Changing an antibody Fv against a DUF1990 protein

The starting design is an antibody Fv that sits across helices and loops of its target, a DUF1990 domain-containing protein from Actinomycetota. All the structures and binding outcomes here come from computation, and none has been measured.

Target: MEVRMGDWLAMSVDDSYQRGLDGALPAWHHRERHSIHVEATPERALAAALEVRAAEMPLVRALFRLRGLRPDSGGTLLEAMRKDGFEHHADGVYVAIGRPWTPSGGLRPAADFAAFDEPGFAKMALEFRAVPERDGSRLETETRVFLTNAAARRRFARYWLVVRPFSGLVRRSWLTAARKRAETRRPRL

Starting design: VH: QVHLEESGGGLVKPGGSLRLSCVASGFGYFFNTESWIRQAPGKGLEWLSYIMSFPGITSNADSMKGRFTISRDNARSSLYLQVHSLRVEDTAVYYCARKGGYDKEEGNRFRHWGQGTLVTVSS VL: QSALTQPPSASGTPGQRVTISCSGSSSNIGDDDVHWYQQLPGTAPKLLIYSNNNRPSGVPDRFSGSRSGTSASLAISGLRSEDEADYYCAADDEDLDLMVFGTGTKVTVL

Co-folded model of the target and the binder:
């Protein structure tokens, strides 16, 4: 018999100071935060976010098709990000190390993410979490990027100018789809 | 299985134009990079251009500027290289190549190459 | 116009070790990973080594790579007749915003 992770890591609805992303990547050069109110429990809101598929975001799906991306029709967006090199780090936290501004991508193993300090890289961390809010929950997502030297910082900044508008659209659409998914399964009130 | 197949090569006179095509079978990911490479007879490999599917960033070698254009048609799962103002020194086998982009093994390399299409520029 | 320099040829007898150098600059090998391609006569290149020293599935362990400073090296130990091919190093070049290839090395098995 094994102890399930969930028995020890139940999300505290009272713990607004959770150390997830702050533990993984406390310093950053770029940060993107989004949130949405969901008329569902924090547990249901978070589960819905992790289950969203590209088909549930028609504007983003159309944009992916214009860009030549073919989302996996059987998988979730989170599974697609894991296929792009994101590794599970802690509850709700996913991390990656690479050079996304290069054609080869420069991916590195993220098992020792916090200690990684080789110059010329982006350390990237993503979190989903949900906290109680009046009449439901607040579903939040945050992405942080730390660049390991000045050259990486300049190169990522140029790359990010192109990527930022699309990233924001994807994140807002993701949260909207998660809300619809969570609220469809459970009537409000 | 990922499979890449080039076409559109052939004999053309100097100053002519061709459109090279590369059809990919398989599926895309968020961060997918596709490229054209050429190899003149008896010579080495030359990287010509790439396109990152997201966010649509392209880059071209200086030898291509003004004459070659990389593009993609997602409805046909096709990568194109439009070549104009061809010169004899453009005679080469043209390859397409694709980076897998979904794990550490795939995301750091161009593993998938087509077999090439020959372009001969001759009067 | 190639940013990476390799010796034009290398040779050895079966069982010997052959080393191929690849010399670049701070904008490519100095900042980025090195990959190696094998091209057998009449075929498309195949990936041999990626990210400096990793072998893809199916590549024998007698092929190894390393990177130091602005240089890289491919070693073939236990040389075999089927290793007779052209070998190219490659790296992203962050000044050119493109990958660059080495000049290529023809390996001959004597």
């Amino acid at each position: 018999m094994e102890v399930r992770m969930g028995d020890w890591l139940a999300m505290s609805v009272d713990d607004s100071y959770q150390r997830g992303l702050d533990g993984a990547l406390p310093a950053w050069h770029h940060r993107e935060r989004h949130s949405i109110h969901v008329e569902a429990t924090p547990e249901r809101a978070l589960a819905a976010a992790l289950e969203v598929r590209a088909a549930e975001m028609p504007l983003v799906r159309a944009l992916f098709r214009l860009r030549g991306l073919r989302p996996d029709s059987g998988g979730t967006l989170l599974e697609a990000m894991r296929k792009d090199g994101f590794e599970h780090h802690a509850d709700g936290v996913y991390v990656a190390i690479g050079r996304p501004w290069t054609p080869s991508g420069g991916l590195r193993p993220a098992a020792d993410f916090a200690a990684f300090d080789e110059p010329g890289f982006a350390k990237m961390a993503l979190e989903f979490r949900a906290v109680p809010e009046r009449d439901g929950s607040r579903l939040e997502t945050e992405t942080r990027v730390f660049l390991t030297n000045a050259a990486a910082r300049r190169r990522f900044a140029r790359y990010w100018l192109v990527v930022r508008p699309f990233s924001g659209l994807v994140r807002r659409s993701w949260l909207t789809a998660a809300r619809k998914r969570a609220e469809t399964r459970r009537p409000r009130l | 299985q990922v499979h890449l197949e080039e076409s559109g090569g052939g004999l053309v006179k100097p100053g002519g134009s061709l459109r090279l095509s590369c059809v990919a079978s398989g599926f895309g990911y968020f961060f997918n990079t596709e490229s054209w490479i050429r190899q003149a007879p008896g010579k080495g490999l030359e990287w010509l251009s790439y396109i990152m599917s997201f966010p649509g960033i392209t880059s071209n070698a200086d030898s291509m500027k003004g004459r070659f254009t990389i593009s993609r048609d997602n409805a046909r799962s096709s990568l194109y290289l439009q070549v104009h103002s061809l010169r004899v020194e453009d005679t080469a086998v043209y390859y397409c190549a694709r980076k897998g982009g979904y794990d550490k093994e795939e995301g750091n390399r161009f593993r998938h190459w087509g077999q090439g299409t020959l372009v001969t520029v001759s009067s | 116009q190639s940013a990476l320099t390799q010796p034009p040829s290398a040779s050895g007898t079966p069982g010997q070790r052959v080393t191929i150098s690849c010399s670049g600059s701070s904008s490519n090998i100095g900042d980025d990973d090195v990959h190696w391609y094998q091209q057998l006569p009449g075929t498309a290149p195949k990936l041999l080594i990626y990210s400096n020293n990793n072998r893809p599935s199916g590549v024998p362990d007698r092929f190894s790579g390393s990177r130091s400073g602005t240089s890289a090296s491919l070693a073939i130990s236990g040389l075999r007749s089927e290793d007779e091919a052209d070998y190219y190093c490659a790296a992203d070049d962050e000044d050119l915003d493109l990958m660059v290839f080495g000049t290529g090395t023809k390996v001959t098995v004597l």

Numbering runs sequentially along each chain. Binder residues carry a VH or VL label, and unlabelled residues belong to the target. VH Phe30 lies against Phe64 and Met81, while CDR-H2 covers the helix bearing Val162 and Phe166. Both chains meet the target loop around Pro103 and Ser104, and acidic VL side chains face Arg99, Arg108 and Arg155. Each candidate is made from the best design so far, the incumbent, and compared with it.

The first candidate is VL D32H, replacing a CDR-L1 aspartate that forms a salt bridge with Arg99. It scores below the starting design. Histidine still rests against the arginine, but the charge pairing is gone, which probably accounts for the loss.

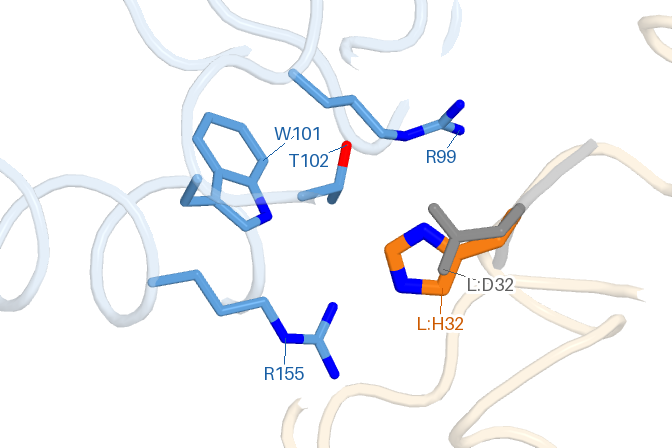
VL D32H near Arg99 and Arg155, with the old side chain gray, the new one orange and target residues blue. These views use one predicted model apiece and draw its polar contacts as dashes; only those that persist from model to model count as bonds in the text.

Next, VH F30I/M52H comes with VL E94K. VH Phe30 touches Phe64, Met81 and Asp84, VH Met52 touches Thr102, and VL Glu94 hydrogen-bonds to Trp101 and pairs with Arg155. The result is a large predicted loss, with no reliable placement of the Fv. Lysine beside Arg155 could be repelled, though any of the changes may be responsible.

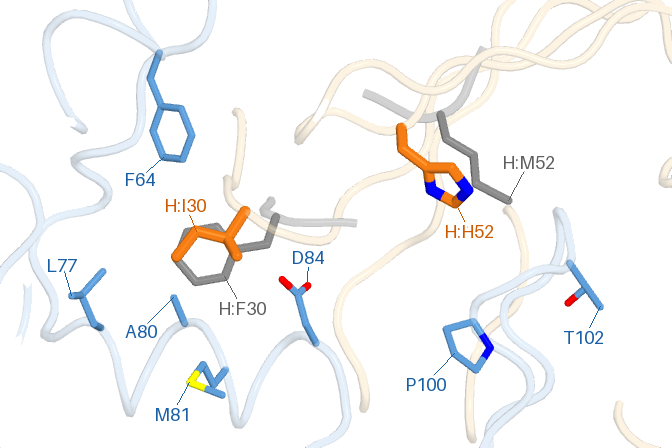
VH F30I/M52H with target Phe64, Met81, Asp84 and Thr102.

VH N108S shortens a CDR-H3 side chain that leans on Leu107. The candidate scores level with the incumbent and is not kept. Serine only grazes Ser104 and Leu107, suggesting that the asparagine's contact contributes little.

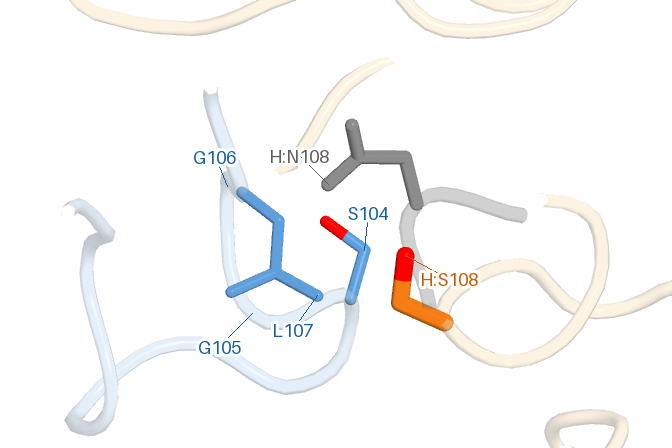
VH N108S beside the target stretch from Ser104 to Leu107.

VH Y29G/T33V is paired with VL E94D. In CDR-H1, VH Tyr29 rests on Lys83 and VH Thr33 hydrogen-bonds to the Pro103 backbone. In CDR-L3, VL Glu94 reaches Trp101, Thr102 and Arg155. This is a predicted gain, and all three changes enter the new incumbent.

VH Gly29 hardly meets the target, VH Val33 sits against Pro103 without the hydrogen bond, and VL Asp94 keeps the Arg155 salt bridge while releasing Trp101 and Thr102. Valine may suit the nonpolar proline ring, but the contacts mostly thin out and do not explain the gain.

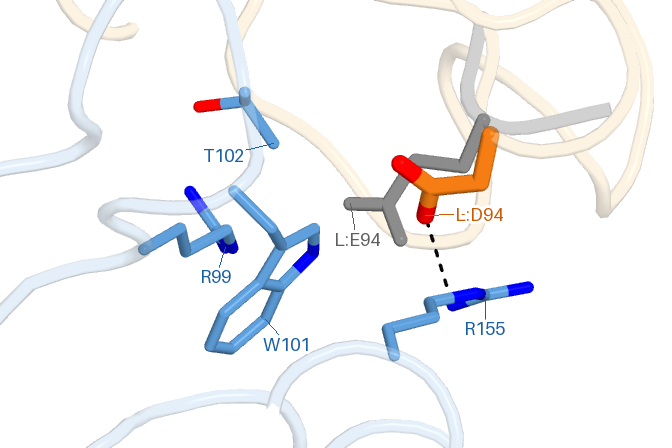
VL E94D with target Trp101, Thr102 and Arg155.

VL D92N turns an acid into an amide in CDR-L3, where the aspartate hydrogen-bonds to Thr102 and to both the side chain and backbone of Ser104. It scores far below the incumbent. Asparagine touches Thr102 but makes none of those bonds. A carboxylate accepts hydrogen bonds through both oxygens, and this loop's hydroxyls and backbone apparently need that arrangement.

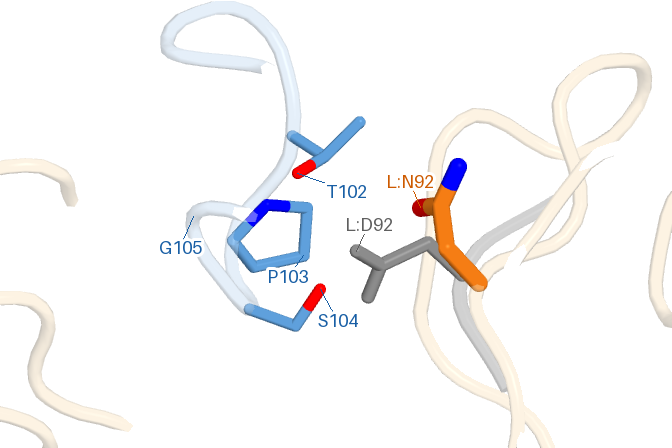
VL D92N against target Thr102, Pro103 and Ser104.

VH R109Y replaces a CDR-H3 arginine that has no consistent contact with the target. A large predicted loss follows, and the complex can no longer be modelled with confidence. No lost contact of the arginine explains this. Perhaps the rigid ring disturbs CDR-H3 or its fit against VL.

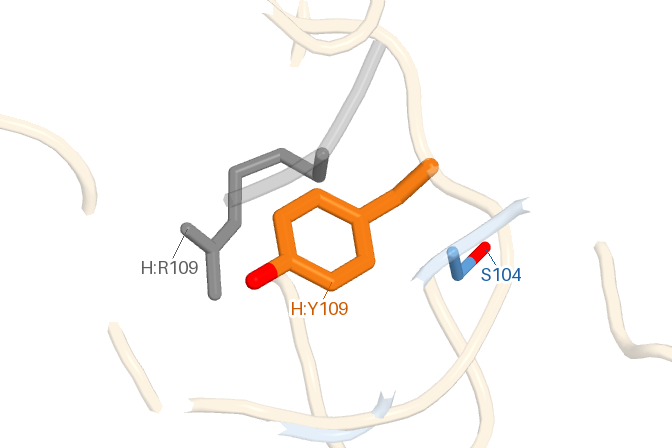
VH R109Y laid onto the earlier design's pose, near target Ser104.

Also in CDR-H3, VH Y102F removes the hydroxyl from a tyrosine that lies on Gly85 and Leu107 and shares a backbone hydrogen bond with Lys83. The prediction is essentially unchanged, so the tyrosine stays. Phenylalanine settles against Asp84 instead, and the hydroxyl seems dispensable.

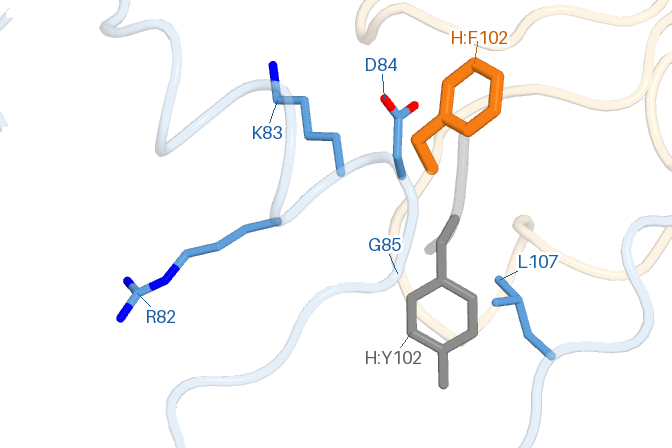
VH Y102F with target Lys83, Asp84, Gly85 and Leu107.

VH V33M lengthens the side chain that sits against Pro103. This candidate falls far below the incumbent. Methionine still touches the proline, so the contacts offer little explanation. The space may suit a short, branched residue such as valine or threonine better than a long, flexible one.

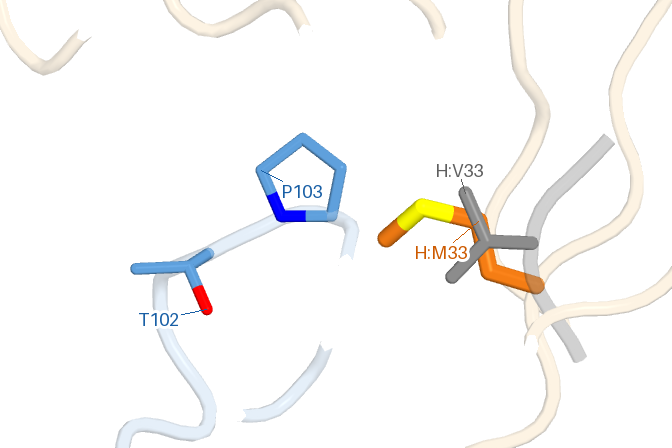
VH V33M beside target Thr102 and Pro103.

VH P55T/K99I/R109Y spans CDR-H2 and CDR-H3. VH Pro55 lies on Val163 and Phe166 with its backbone bonded to Arg67, VH Lys99 touches Pro103 and Ser104, and VH Arg109 has no regular partner. The predicted loss is large, and no dependable pose emerges. Since VH R109Y did as much alone, little can be inferred about the other changes.

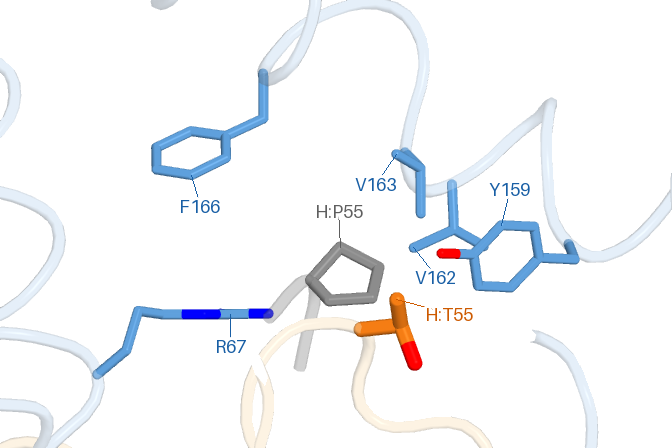
VH P55T with target Arg67, Val163 and Phe166.

VH I57Y joins VL D92Y/M99L. VH Ile57 rests on Tyr159 and Val162, VL Asp92 bonds to Thr102 and Ser104, and VL Met99 skims Pro103 and Ser104. Together the changes score far below the incumbent. VL Tyr92 and VL Leu99 both meet Pro103, but the aspartate's hydrogen bonds vanish, and VH Tyr57 only brushes Val162. Given VL D92N, the missing carboxylate is the leading suspect.

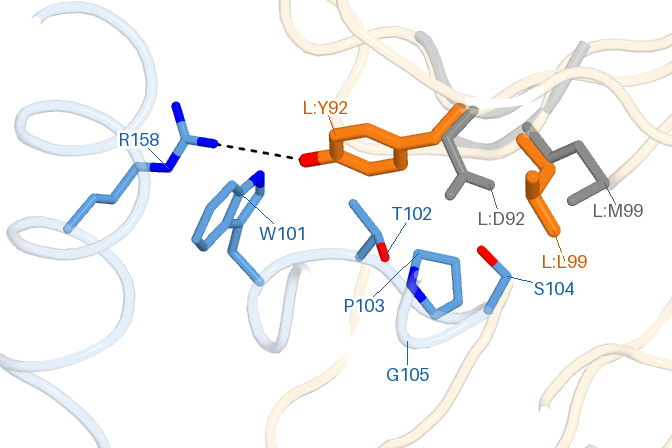
VL D92Y/M99L around target Thr102, Pro103 and Ser104.

Another candidate combines VH F30G/I57L with VL N52I. VH Phe30 nestles among Phe64, Leu77, Ala80 and Met81, VH Ile57 touches Tyr159 and Val162, and VL Asn52 in CDR-L2 just reaches Arg108. The outcome is a large predicted loss, leaving the Fv's position uncertain. Glycine would leave a hydrophobic patch uncovered, a plausible cause that this combination cannot isolate.

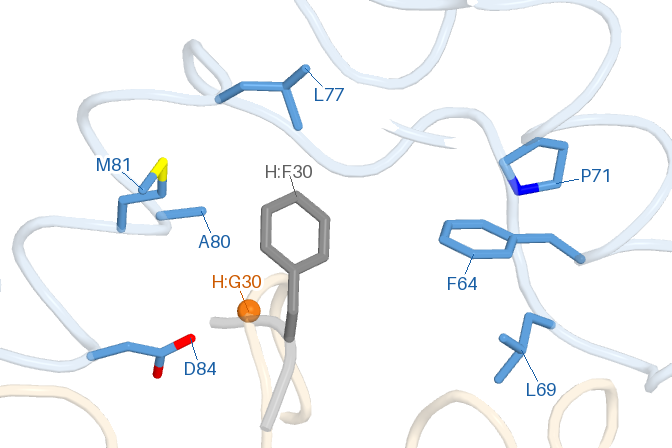
VH F30G with target Phe64, Leu77, Ala80 and Met81.

VH F30W puts a larger ring on that same patch. It scores about even with the incumbent, which keeps its phenylalanine. Tryptophan holds on to Phe64, Leu77 and the backbone bond to Asp84, and trades Ala80 and Met81 for Val170. There appears to be room for either aromatic.

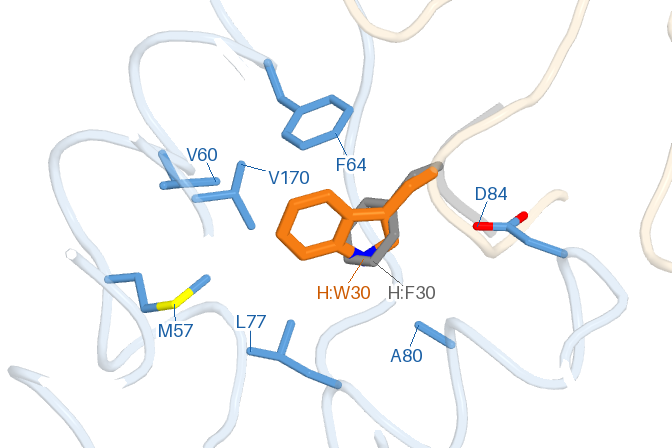
VH F30W among target Phe64, Leu77, Asp84 and Val170.

VH F31E/Y102W arrives with VL D31L. VH Phe31 grazes Asp84, and VH Tyr102 meets Lys83, Gly85 and Leu107. VL Asp31 pairs with Arg155 and bonds through its backbone to Arg99. The candidate scores far below the incumbent. VL Leu31 makes neither interaction, VH Glu31 scarcely reaches Leu69, and VH Trp102 lies on Asp84 and Leu107 without the Lys83 bond. Removing an acid near the arginines and adding one near Asp84 could both hurt.

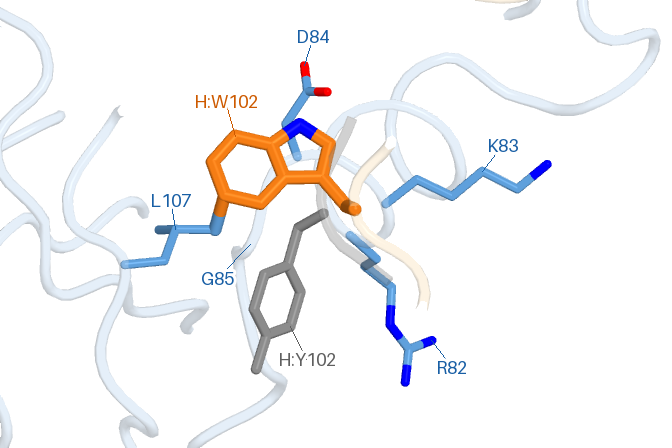
VH Y102W with target Lys83, Asp84 and Leu107.

VL D31R, on its own, reverses the charge of that CDR-L1 aspartate beside Arg99 and Arg155. It brings a large predicted loss. The backbone bond to Arg99 survives, but the salt bridge does not, and a positive side chain among these arginines is probably repelled.

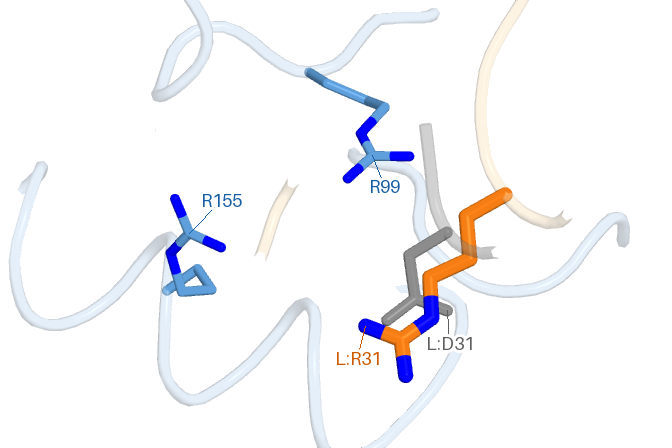
VL D31R beside target Arg99 and Arg155.

VH F31L/S53V is combined with VL D32H. VH Phe31 has only a glancing contact with Asp84, VH Ser53 touches Leu69, and VL Asp32 forms a salt bridge with Arg99. This candidate scores above the incumbent and replaces it, carrying all three changes forward.

VH Leu31 now lies against Asp84 and bonds to it through its backbone, VH Val53 meets Gly68, and VL His32 hydrogen-bonds to Arg99. Nearby, VH Phe27 picks up Ala80 and Lys83, and VH Phe30 adds Leu69. Meanwhile VL Asp31 loses its salt bridge to Arg155, as does VL Asp33 to Arg99. VL D32H alone was a loss in the starting design, so closer seating of VH is the likelier source of the gain, although the histidine now has a different background.

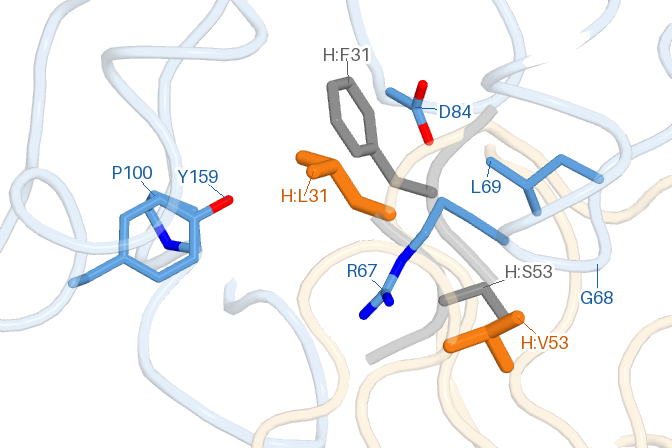
VH F31L/S53V with target Gly68, Leu69 and Asp84.

VH F30L is tried with VL D31S/D92S. VH Phe30 covers a patch including Phe64, Leu69, Pro71 and Met81, the VL Asp31 backbone bonds to Arg99, and VL Asp92 bonds to Ser104. The prediction is a large loss, without a trustworthy pose. Losing the VL Asp92 carboxylate again seems a likely contributor, and the smaller leucine may add to the cost.

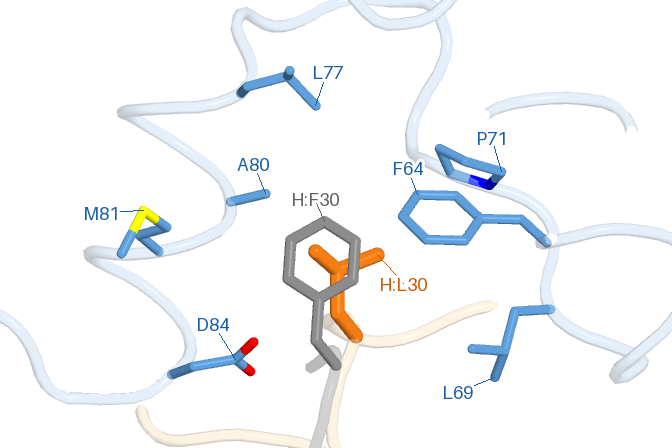
VH F30L among target Phe64, Leu69, Pro71 and Met81.

VH R109L replaces the CDR-H3 arginine, which in this incumbent touches Ser104. The change is a predicted gain and is kept. Leucine also touches Ser104, and VH Lys99 gains hydrogen bonds to the backbone of Pro103 and Ser104, while VH Phe110 leaves Pro103. A moderately sized, neutral neighbour may let the lysine settle onto the loop. Tyrosine, tried in an earlier incumbent, may have been too bulky to do so.

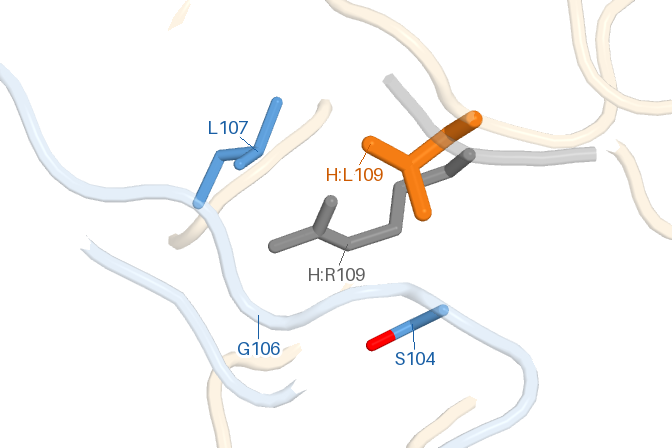
VH R109L near target Ser104, Gly106 and Leu107.

That candidate is the best overall. It carries VH Y29G/F31L/T33V/S53V/R109L and VL D32H/E94D, scores far above the starting design, and has a confidently modelled interface.

Final design: VH: QVHLEESGGGLVKPGGSLRLSCVASGFGGFLNVESWIRQAPGKGLEWLSYIMVFPGITSNADSMKGRFTISRDNARSSLYLQVHSLRVEDTAVYYCARKGGYDKEEGNLFRHWGQGTLVTVSS VL: QSALTQPPSASGTPGQRVTISCSGSSSNIGDHDVHWYQQLPGTAPKLLIYSNNNRPSGVPDRFSGSRSGTSASLAISGLRSEDEADYYCAADDDDLDLMVFGTGTKVTVL

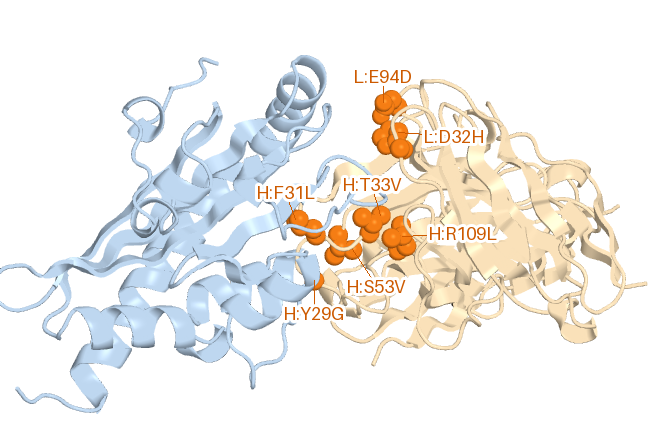
The final complex, with the target pale blue, the binder pale orange and side chains that differ from the start as orange spheres.

The predictions favor a binder that holds the target loop from Thr102 to Ser104 with precise polar contacts. The clearest preference is for aspartate at VL 92, where even asparagine is a large predicted loss. Around the same loop they favor compact valine at VH 33 and leucine at VH 109, with VH Lys99 bonding to the target backbone. Methionine at VH 33 and tyrosine at VH 109 are choices to avoid.

On the hydrophobic patch around Phe64, the predictions accept phenylalanine or tryptophan at VH 30. Smaller residues there appear only in combinations, all of which score poorly. VH Phe27, VH Leu31 and VH Phe54 extend the modelled packing across neighbouring target surface.

Facing Arg99, Arg108 and Arg155, the favored VL surface stays mostly acidic, with aspartates at VL 31, 33 and 94. Some salt bridges can be given up, but added positive charge is best avoided, most clearly at VL 31. By comparison, the hydroxyl of VH Tyr102 and the amide of VH Asn108 matter little to predicted binding.